# A nanobody against coenzyme A pyrophosphatase

The nanobody in this study covered a patch of strands and loops on coenzyme A pyrophosphatase from Intestinibaculum porci. On one side of the patch, an acidic turn lay next to leucine and valine side chains. On the other, a tyrosine sat near an aspartate and a histidine.

Target sequence: MKKSVGPSPRMTLNQAIEEVYKGRQGRRIKRESAVLLPLIEEDGSLSLLYEVRSYQLSSQPGEVCFPGGRMEGHESRQETAVRETCEELLIKPEAIEVIGGMDSFELGNGAIVWPYIGKIKGSYSYSQDEVDHLFKVPLTWLCANIPQQYKLTQQTIPDPHFPIERLPGGKDYQWLEKTRDVYMYLFQDEVIWGLTADITHAFIESIKAITF

Starting nanobody: QVQLVESGGGLVQAGDSLRLSCAASGRTISEFSMGWFRQALGKEREFVAVIRGISGRTYYTDSVKGRFTISRDNAKNTVYLQMNSLKPEDTAVYYCARGALFPGSGLFPPSGYDYWGQGTQVTVSS

Here is the predicted structure of the unmutated complex.
């Protein structure tokens, strides 16, 4: 074989393309999370338990959420909801009676959230690193109080150096806008809105449909 | 409109206690978050303490935890700051402020507060 002057490529571009892609099927890559709607029973009355995120967090500080997080390893959706709830409420899996799952919710970034409904038995607390405090909302209050509904619009803001003049239409290019409905519950000092309110609303409406 | 008037400031020695009062007039404060801020000479106004209106939940900056106590008397439309074990570092003008009903992340920064008192000087000598 004749030696080239510089480093030889390990293969031709055609060989590289075949090595990387021949017979390959792409995979859909999705971010998936699961949450638990914790039911608390006290004196025959049911409430949902909510978390207020620590004000020290970089993401959504002080916002209301359910316990939950991203799926890890080979976990099922339900296993994720239970694990995250145990970590955040400082309880054992035996303290959680999972009743069932709700249909999924899609976030604005395309991530998927799988809600589960579970009854918490016994005492609980919370991880102060992640949670500022907990609060409960009676199911009777949620059934009686229709959430406020608003619209949010998302707009594309290009980088200042983006060469808009090179797009079809130039400076008149029409960026897509996305408008979505959001729910909001106002309970005492707390604002429940966004995904957490949407999940709450869907849960309550399903119960009301078979109770009334 | 709400008008806030602070009182109870003064000159004290390290280790002493003071109680600041903030009398509100015009409108009730009972449902609103009420905060205390302070500004030392040459520094920016900083968060000291806040009390939520309905829940009564309280928050403190780390340097005052265990020494300062915020409280409210809704019947008198007044907020208090009990300052114990005072240190020279506590020397500042102390301001009372009224925040939003639902402050969210606006609970701590001065920008989350719509109404301010004129301030009361607290000076702690060594």
């Amino acid at each position: 074989m004749k030696k080239s002057v510089g480093p030889s490529p390990r293969m031709t571009l055609n060989q590289a393309i075949e090595e990387v892609y021949k017979g390959r099927q792409g995979r859909r890559i999705k971010r998936e999370s699961a949450v638990l709607l914790p039911l608390i029973e006290e004196d025959g009355s049911l409430s949902l338990l909510y978390e207020v995120r620590s004000y020290q967090l970089s993401s959504q500080p002080g916002e209301v959420c359910f316990p939950g997080g991203r799926m890890e390893g080979h976990e099922s959706r339900q296993e994720t909801a239970v694990r995250e709830t145990c970590e955040e409420l400082l309880i054992k899996p035996e303290a959680i009676e999972v009743i069932g799952g709700m249909d999924s919710f899609e976030l604005g970034n395309g991530a998927i959230v799988w809600p589960y409904i579970g009854k918490i038995k016994g005492s609980y607390s919370y991880s102060q690193d992640e949670v500022d405090h907990l609060f409960k909302v009676p199911l009777t209050w949620l059934c009686a109080n229709i959430p406020q509904q608003y619209k949010l619009t998302q707009q594309t803001i290009p980088d200042p150096h983006f060469p808009i003049e090179r797009l079809p239409g130039g400076k008149d290019y029409q960026w897509l806008e996305k408008t979505r409905d959001v729910y909001m519950y106002l309970f005492q000092d707390e604002v429940i809105w966004g995904l957490t309110a949407d999940i709450t609303h869907a849960f309550i409406e399903s119960i009301k449909a078979i109770t009334f | 409109q709400v008008q806030l008037v602070e009182s109870g400031g003064g000159l004290v020695q390290a280790g002493d206690s003071l109680r600041l009062s903030c009398a509100a007039s015009g409108r009730t404060i009972s449902e609103f978050s009420m905060g205390w801020f302070r500004q030392a000479l040459g520094k920016e106004r900083e968060f000291v303490a806040v009390i939520r209106g309905i829940s009564g939940r309280t928050y403190y900056t780390d340097s005052v935890k265990g020494r300062f106590t915020i409280s409210r008397d809704n019947a008198k439309n007044t907020v208090y700051l009990q300052m114990n074990s005072l240190k020279p570092e506590d020397t500042a003008v102390y301001y009372c402020a009224r925040g939003a009903l639902f402050p969210g992340s606006g609970l701590f920064p001065p920008s989350g507060y719509d109404y301010w008192g004129q301030g009361t000087q607290v000076t702690v000598s060594s």

Residues are numbered sequentially along each chain, not by an antibody scheme. All structures and changes in binding came from computation, and none was checked by experiment.

The starting nanobody used two of its binding loops, CDR2 and CDR3. In CDR2, R52, I54 and S55 gathered around target D189 in the acidic turn, R57 lay against target H133, and Y59 met target Y55 and D132. In CDR3, F102 rested on target L186, D189, E190 and V191, and F108 on target Y55. Each round edited the best design so far, called the reference, and was judged against it.

## The loops around the acidic turn

Round 1 made the edit L101→R in CDR3, where the leucine had only grazed target D189. Predicted affinity rose, and the variant became the reference. The arginine held no steady contact, and binder F102 lost its packing against target D189, E190 and V191, so the contacts did not explain the gain. A positive charge may have suited this acidic surface even at a distance.

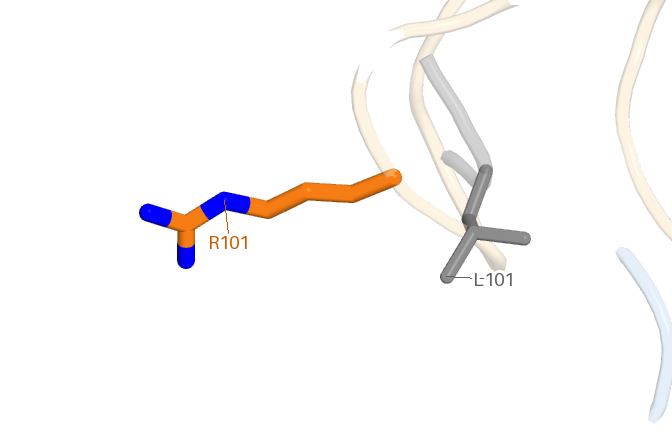
The L101→R edit, with no target residue near enough to draw; close-ups show the old side chain in gray, the new one in orange and target residues in blue. Each close-up shows one of several predicted models, with close polar atoms joined by dashes; the text goes by what most predictions agree on, which may be fewer bonds.

Round 2 combined S33→A in CDR1, I54→Y in CDR2, and P109→I and G112→A in CDR3. Only I54 had engaged the target, lying against Q188 and D189 and hydrogen-bonding to D189 through its backbone. Computed binding went up, and all four edits were carried forward. Y54 kept the isoleucine's contacts, while the other new residues stayed off the target. Binder R52 traded its packing on target D189 for salt bridges with D189 and E190, and binder F102 regained contact with D189. Better charge pairing may have helped, but no single edit could be credited.

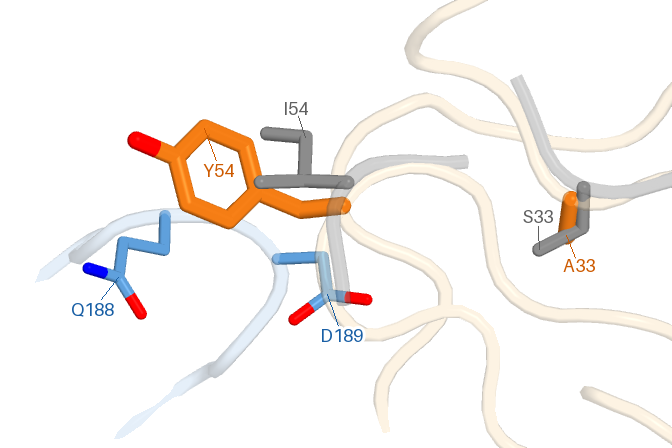
The I54→Y and S33→A edits, with target Q188 and D189.

Round 3 changed CDR2 with G53→E, Y54→R, S55→T and Y59→R. G53 had brushed target D189, Y54 and S55 had hydrogen-bonded to it, and Y59 had rested on target Y55 while bonding to D132 and H133. Predicted affinity fell sharply, and the reference stood. The variant could not be placed reliably on the target, so its contacts were unknown. An added acid near D189 and the loss of both aromatic rings were plausible causes.

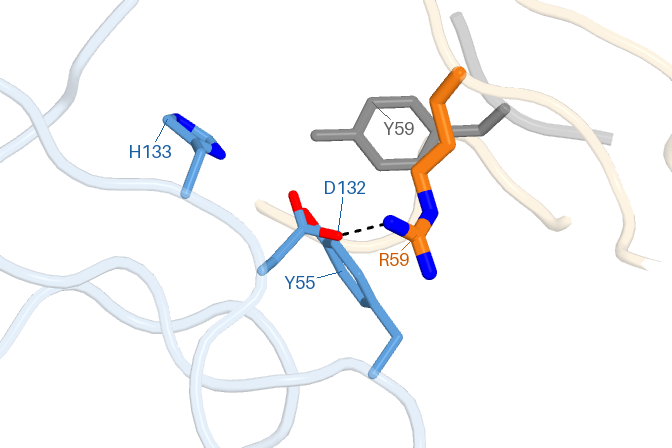
The Y59→R edit, with target Y55, D132 and H133.

In round 4, G53→D accompanied F102→W, P103→V and G104→L. F102 had lain across target L186, Q188 and D189. G53 and P103 had skimmed target D189, and G104 had skimmed target Y55 and V191. The set was predicted to weaken binding greatly and was dropped. W102 packed against target L186, D189 and V191, and L104 reached target V191 and W193. However, D53 put a negative charge beside target D189, and binder R52 lost its salt bridge to E190 while regaining packing on D189. Repulsion or a distorted CDR3 may have outweighed the added hydrophobic contact.

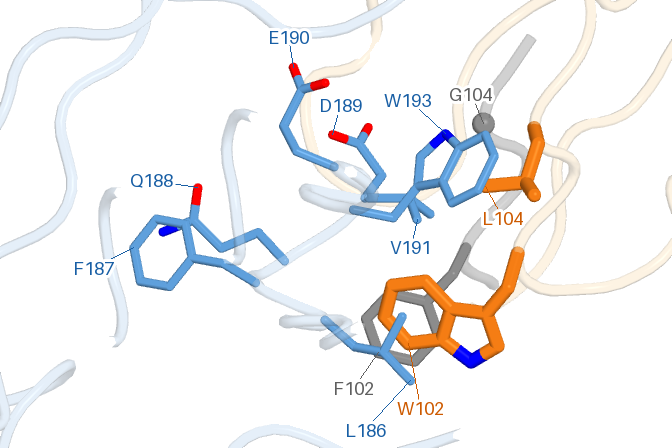
The F102→W and G104→L edits, with target L186 through V191 and W193.

## CDR3 and the rim of the interface

Round 5 tried A100→D, at a CDR3 position with no stable target contact. Computed binding was essentially unchanged, and the reference kept its alanine. The aspartate found no partner either, which probably explained why the charge was tolerated.

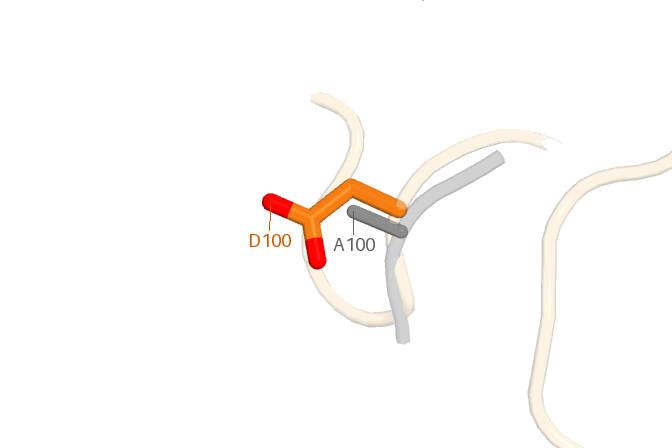
The A100→D edit, with no target residue within drawing range.

Round 6 made F108→R, replacing the ring that had leaned on target Y55. Predicted affinity fell, and the edit was set aside. The arginine made no lasting contact, although binder R52 picked up packing on target D189. Because this edit came alone, it suggested that the aromatic pairing with target Y55 was useful, and that positive charge did not help everywhere.

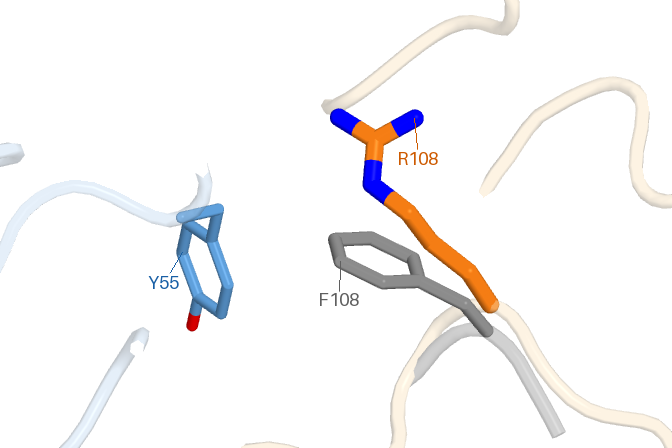
The F108→R edit, with target Y55.

Round 7 introduced S105→D, where the serine had lightly touched target P61 and G62. Computed binding went down, leaving the reference as it was. The aspartate sat close to target E63, making repulsion between the carboxylates the likely cause. The same side chain had been harmless at binder position 100, where it met no target residue.

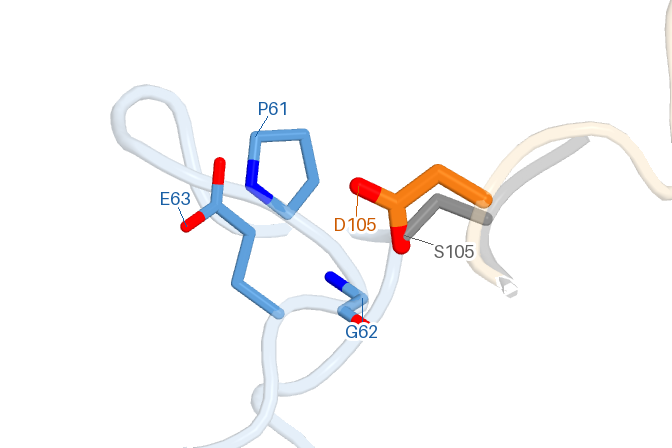
The S105→D edit, with target P61, G62 and E63.

## Where CDR2 and CDR3 share the turn

Round 8 brought together R52→H, Y54→T, P103→V and F108→L. R52 had formed salt bridges with target D189 and E190 and a hydrogen bond to the D189 backbone. Y54 had covered target Q188 and D189, P103 had grazed D189, and F108 had met target Y55. Predicted affinity fell steeply, and none of the edits was kept. No dependable bound structure emerged. Histidine is shorter than arginine and usually neutral, so it probably could not maintain the salt bridges, though the other edits may have shared the blame.

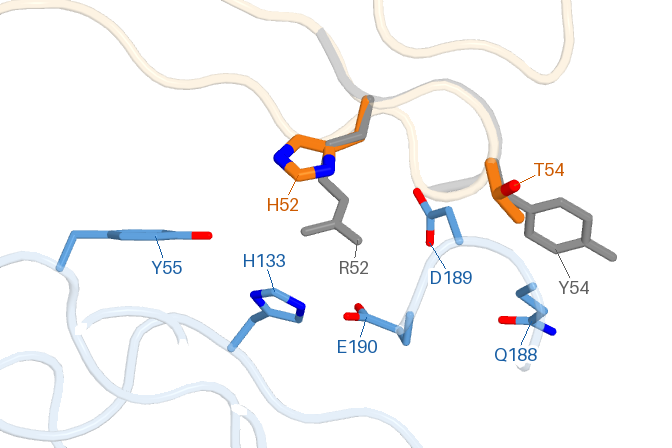
The R52→H and Y54→T edits, overlaid on the reference's pose, with target Y55, H133, Q188, D189 and E190.

Round 9 applied Y54→S, R101→Y, S105→K and F108→P. Y54 had packed against the target's turn and F108 against target Y55, while R101 had only brushed target D189, and S105 target P61 and G62. Computed binding went far down, and the reference held. The variant's position on the target was too uncertain to read contacts from. Lost aromatic packing, removal of the arginine and a proline's constraint on the backbone were all possible reasons.

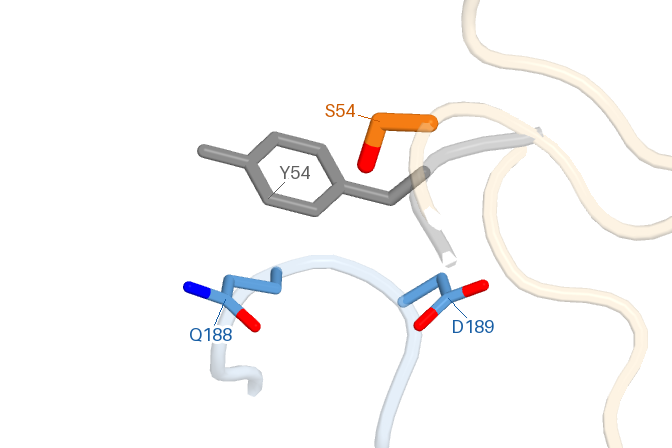
The Y54→S edit, overlaid on the reference's pose, with target Q188 and D189.

Round 10 paired A100→D with P103→L. The alanine had had no steady partner, and the proline had just reached target D189. The pair was predicted to strengthen binding and entered the reference. Neither new residue held on to the target, but binder R101 now hydrogen-bonded to the backbone of target Q188 and packed against D189. Binder R52 exchanged its E190 salt bridge for packing on D189. Since A100→D alone had made little difference, the gain probably needed P103→L, either by itself or with the aspartate. Replacing the rigid proline may have let R101 settle against the turn, although valine at 103 had appeared in two unsuccessful combinations.

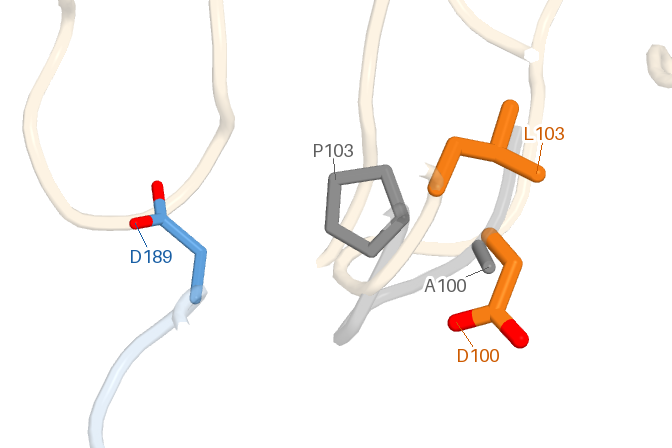
The P103→L and A100→D edits, with target D189.

## The surface around target L186 and V191

Round 11 joined G104→L to F108→Y. Both old residues had faced target Y55, the glycine glancingly and the phenylalanine in firm contact. Predicted affinity fell by a wide margin, and both edits were discarded. L104 packed against target V191, but Y108 had no stable hold on target Y55. Glycine permits backbone shapes that leucine disfavors, so the loop may have shifted, or the added hydroxyl at 108 may have fitted poorly. This round could not separate the two.

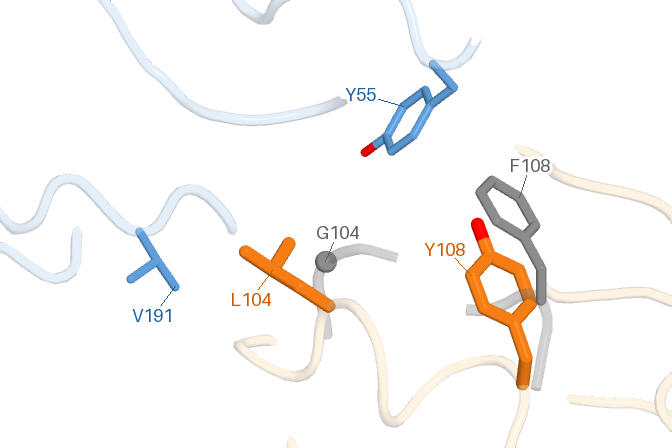
The G104→L and F108→Y edits, with target Y55 and V191.

Round 12 tested F102→L alone. The phenylalanine had spanned target L186, Q188, D189 and V191. Computed binding went down sharply, so F102 stayed. The leucine made no steady contact, and binder R101 lost its packing on target D189, though binder R52 recovered its salt bridge to E190. Hydrophobicity alone seemed insufficient here: the site probably needed the reach and flat face of the ring.

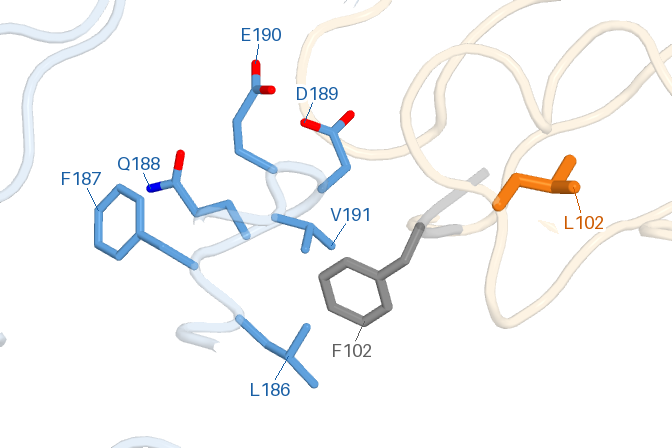
The F102→L edit, with target L186 through V191.

Round 13 made R101→Y, replacing the arginine that had bonded to the backbone of target Q188 and lain against D189. A large fall in predicted affinity followed, and the edit was rejected. The tyrosine still packed against D189 but lacked the hydrogen bond. Binder R52 again regained its bridge to target E190, without making up the loss. Arginine's charge and hydrogen bonding therefore appeared to matter more than bulk, consistent with its earlier advantage over leucine.

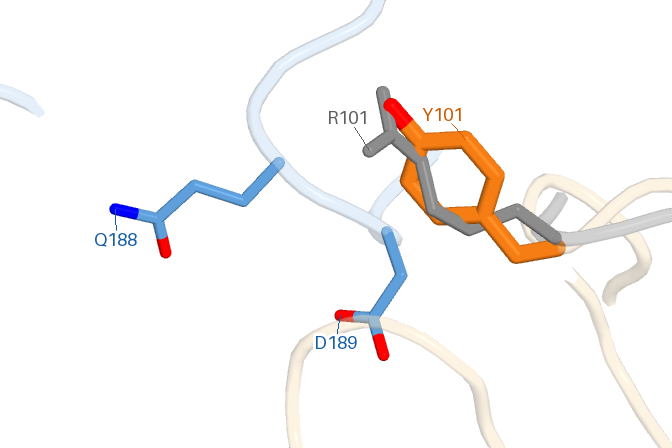
The R101→Y edit, with target Q188 and D189.

## Both loops across the patch

Round 14 combined G53→K, F102→M, G104→Q and S105→G. F102 had covered target L186, Q188, D189 and V191. The others had made only faint contact: G53 with target D189, G104 with target Y55, and S105 with target Y55 and P61. The edits were predicted to weaken binding severely and were not retained. Q104 packed against and hydrogen-bonded to target E190 and V191, but M102 kept only L186, K53 merely grazed D189, and G105 had no steady partner. Binder Y54 and R101 also lost their hydrogen bonds to target Q188, and R101 its packing on D189. The glutamine's new bonds apparently could not offset a looser grip on the turn.

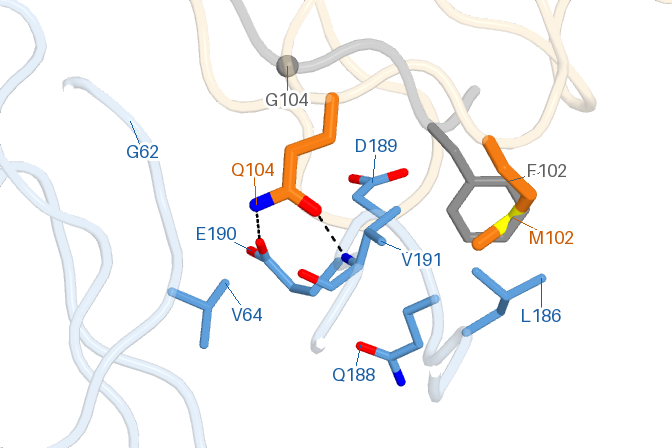
The F102→M and G104→Q edits, with target residues including L186, Q188, D189, E190 and V191.

Round 15 paired Y54→G with S105→N. Y54 had packed against and hydrogen-bonded to target Q188 and D189, whereas S105 had skimmed target Y55 and P61. Computed binding went down heavily, and the reference was unchanged. N105 settled against target Y55 and P61 and bonded to the P61 backbone, but G54 scarcely reached D189. Losing the tyrosine was the likelier cause, although neither edit was tested alone.

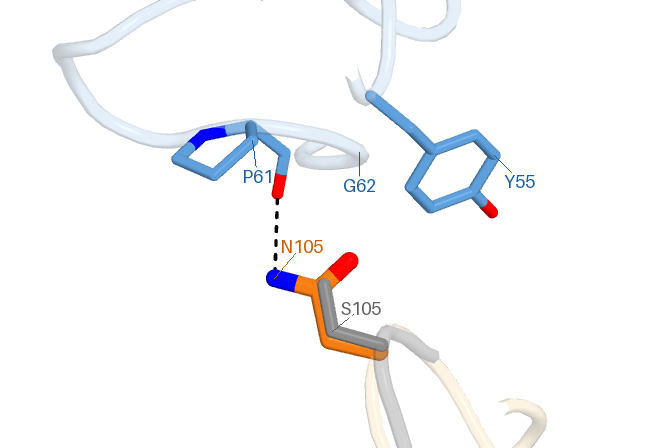
The S105→N edit, with target Y55, P61 and G62.

Round 16 made G53→P, Y54→E, S55→F and F102→I. All four old residues had bordered target D189: G53 lightly, Y54 and S55 through hydrogen bonds, and F102 through packing that extended to target L186 and V191. Predicted affinity fell greatly, and the set was dropped. With no trustworthy bound arrangement, the reason remained open. The edits had placed an acid where CDR2 met the acidic turn, removed a bonding hydroxyl and taken away the ring at 102, any of which could have been costly.

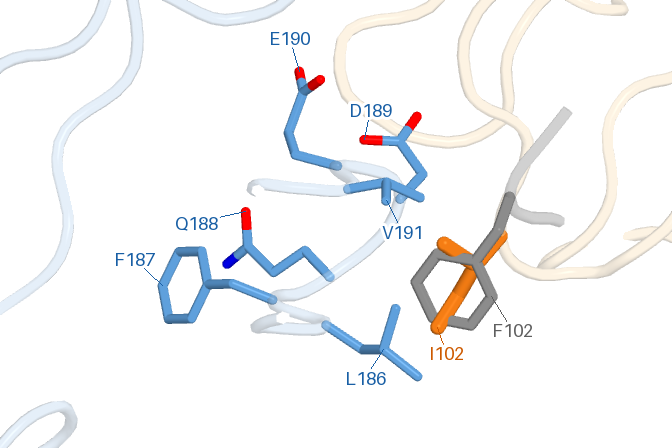
The F102→I edit, with target L186 through V191.

## The whole interface

The best design was the reference from round 10, carrying S33→A, I54→Y, A100→D, L101→R, P103→L, P109→I and G112→A. Its predicted affinity was far above that of the starting nanobody, and its interface was modelled with moderate confidence.

Final nanobody: QVQLVESGGGLVQAGDSLRLSCAASGRTISEFAMGWFRQALGKEREFVAVIRGYSGRTYYTDSVKGRFTISRDNAKNTVYLQMNSLKPEDTAVYYCARGDRFLGSGLFIPSAYDYWGQGTQVTVSS

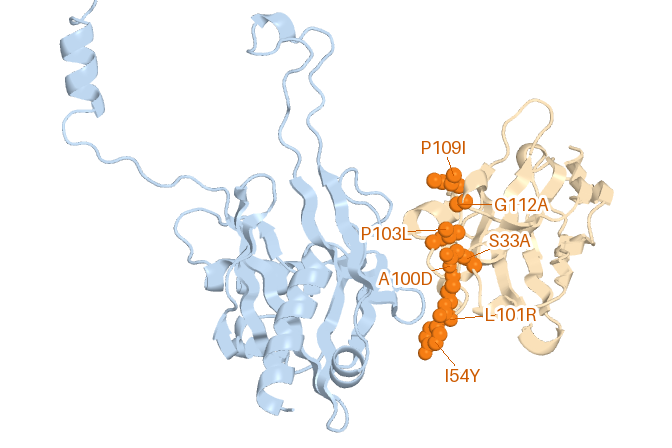
The final complex, with the target in pale blue, the nanobody in pale orange and the side chains that differ from the start as orange spheres.

The predictions favored a binder that surrounded target Q188 and D189 with positive charge and hydrogen-bond donors: arginines at 52 and 101, tyrosine at 54 and serine at 55. They also favored phenylalanine at 102, reaching across target L186 and V191, and at 108, against target Y55. Binder R57 and Y59 completed the interface at target H133, D132 and Y55. Single edits supported the choices at 101, 102 and 108, while the case for CDR2 rested on contacts and combined edits.

The predictions disfavored an acid at binder position 105, near target E63, and the loss of either phenylalanine ring or of R101. Less directly, they argued against acids at 53 or 54, near target D189, and against replacing the glycines at 53 and 104. New contacts at the rim did not rescue any variant that disturbed the hold on the acidic turn or on target Y55.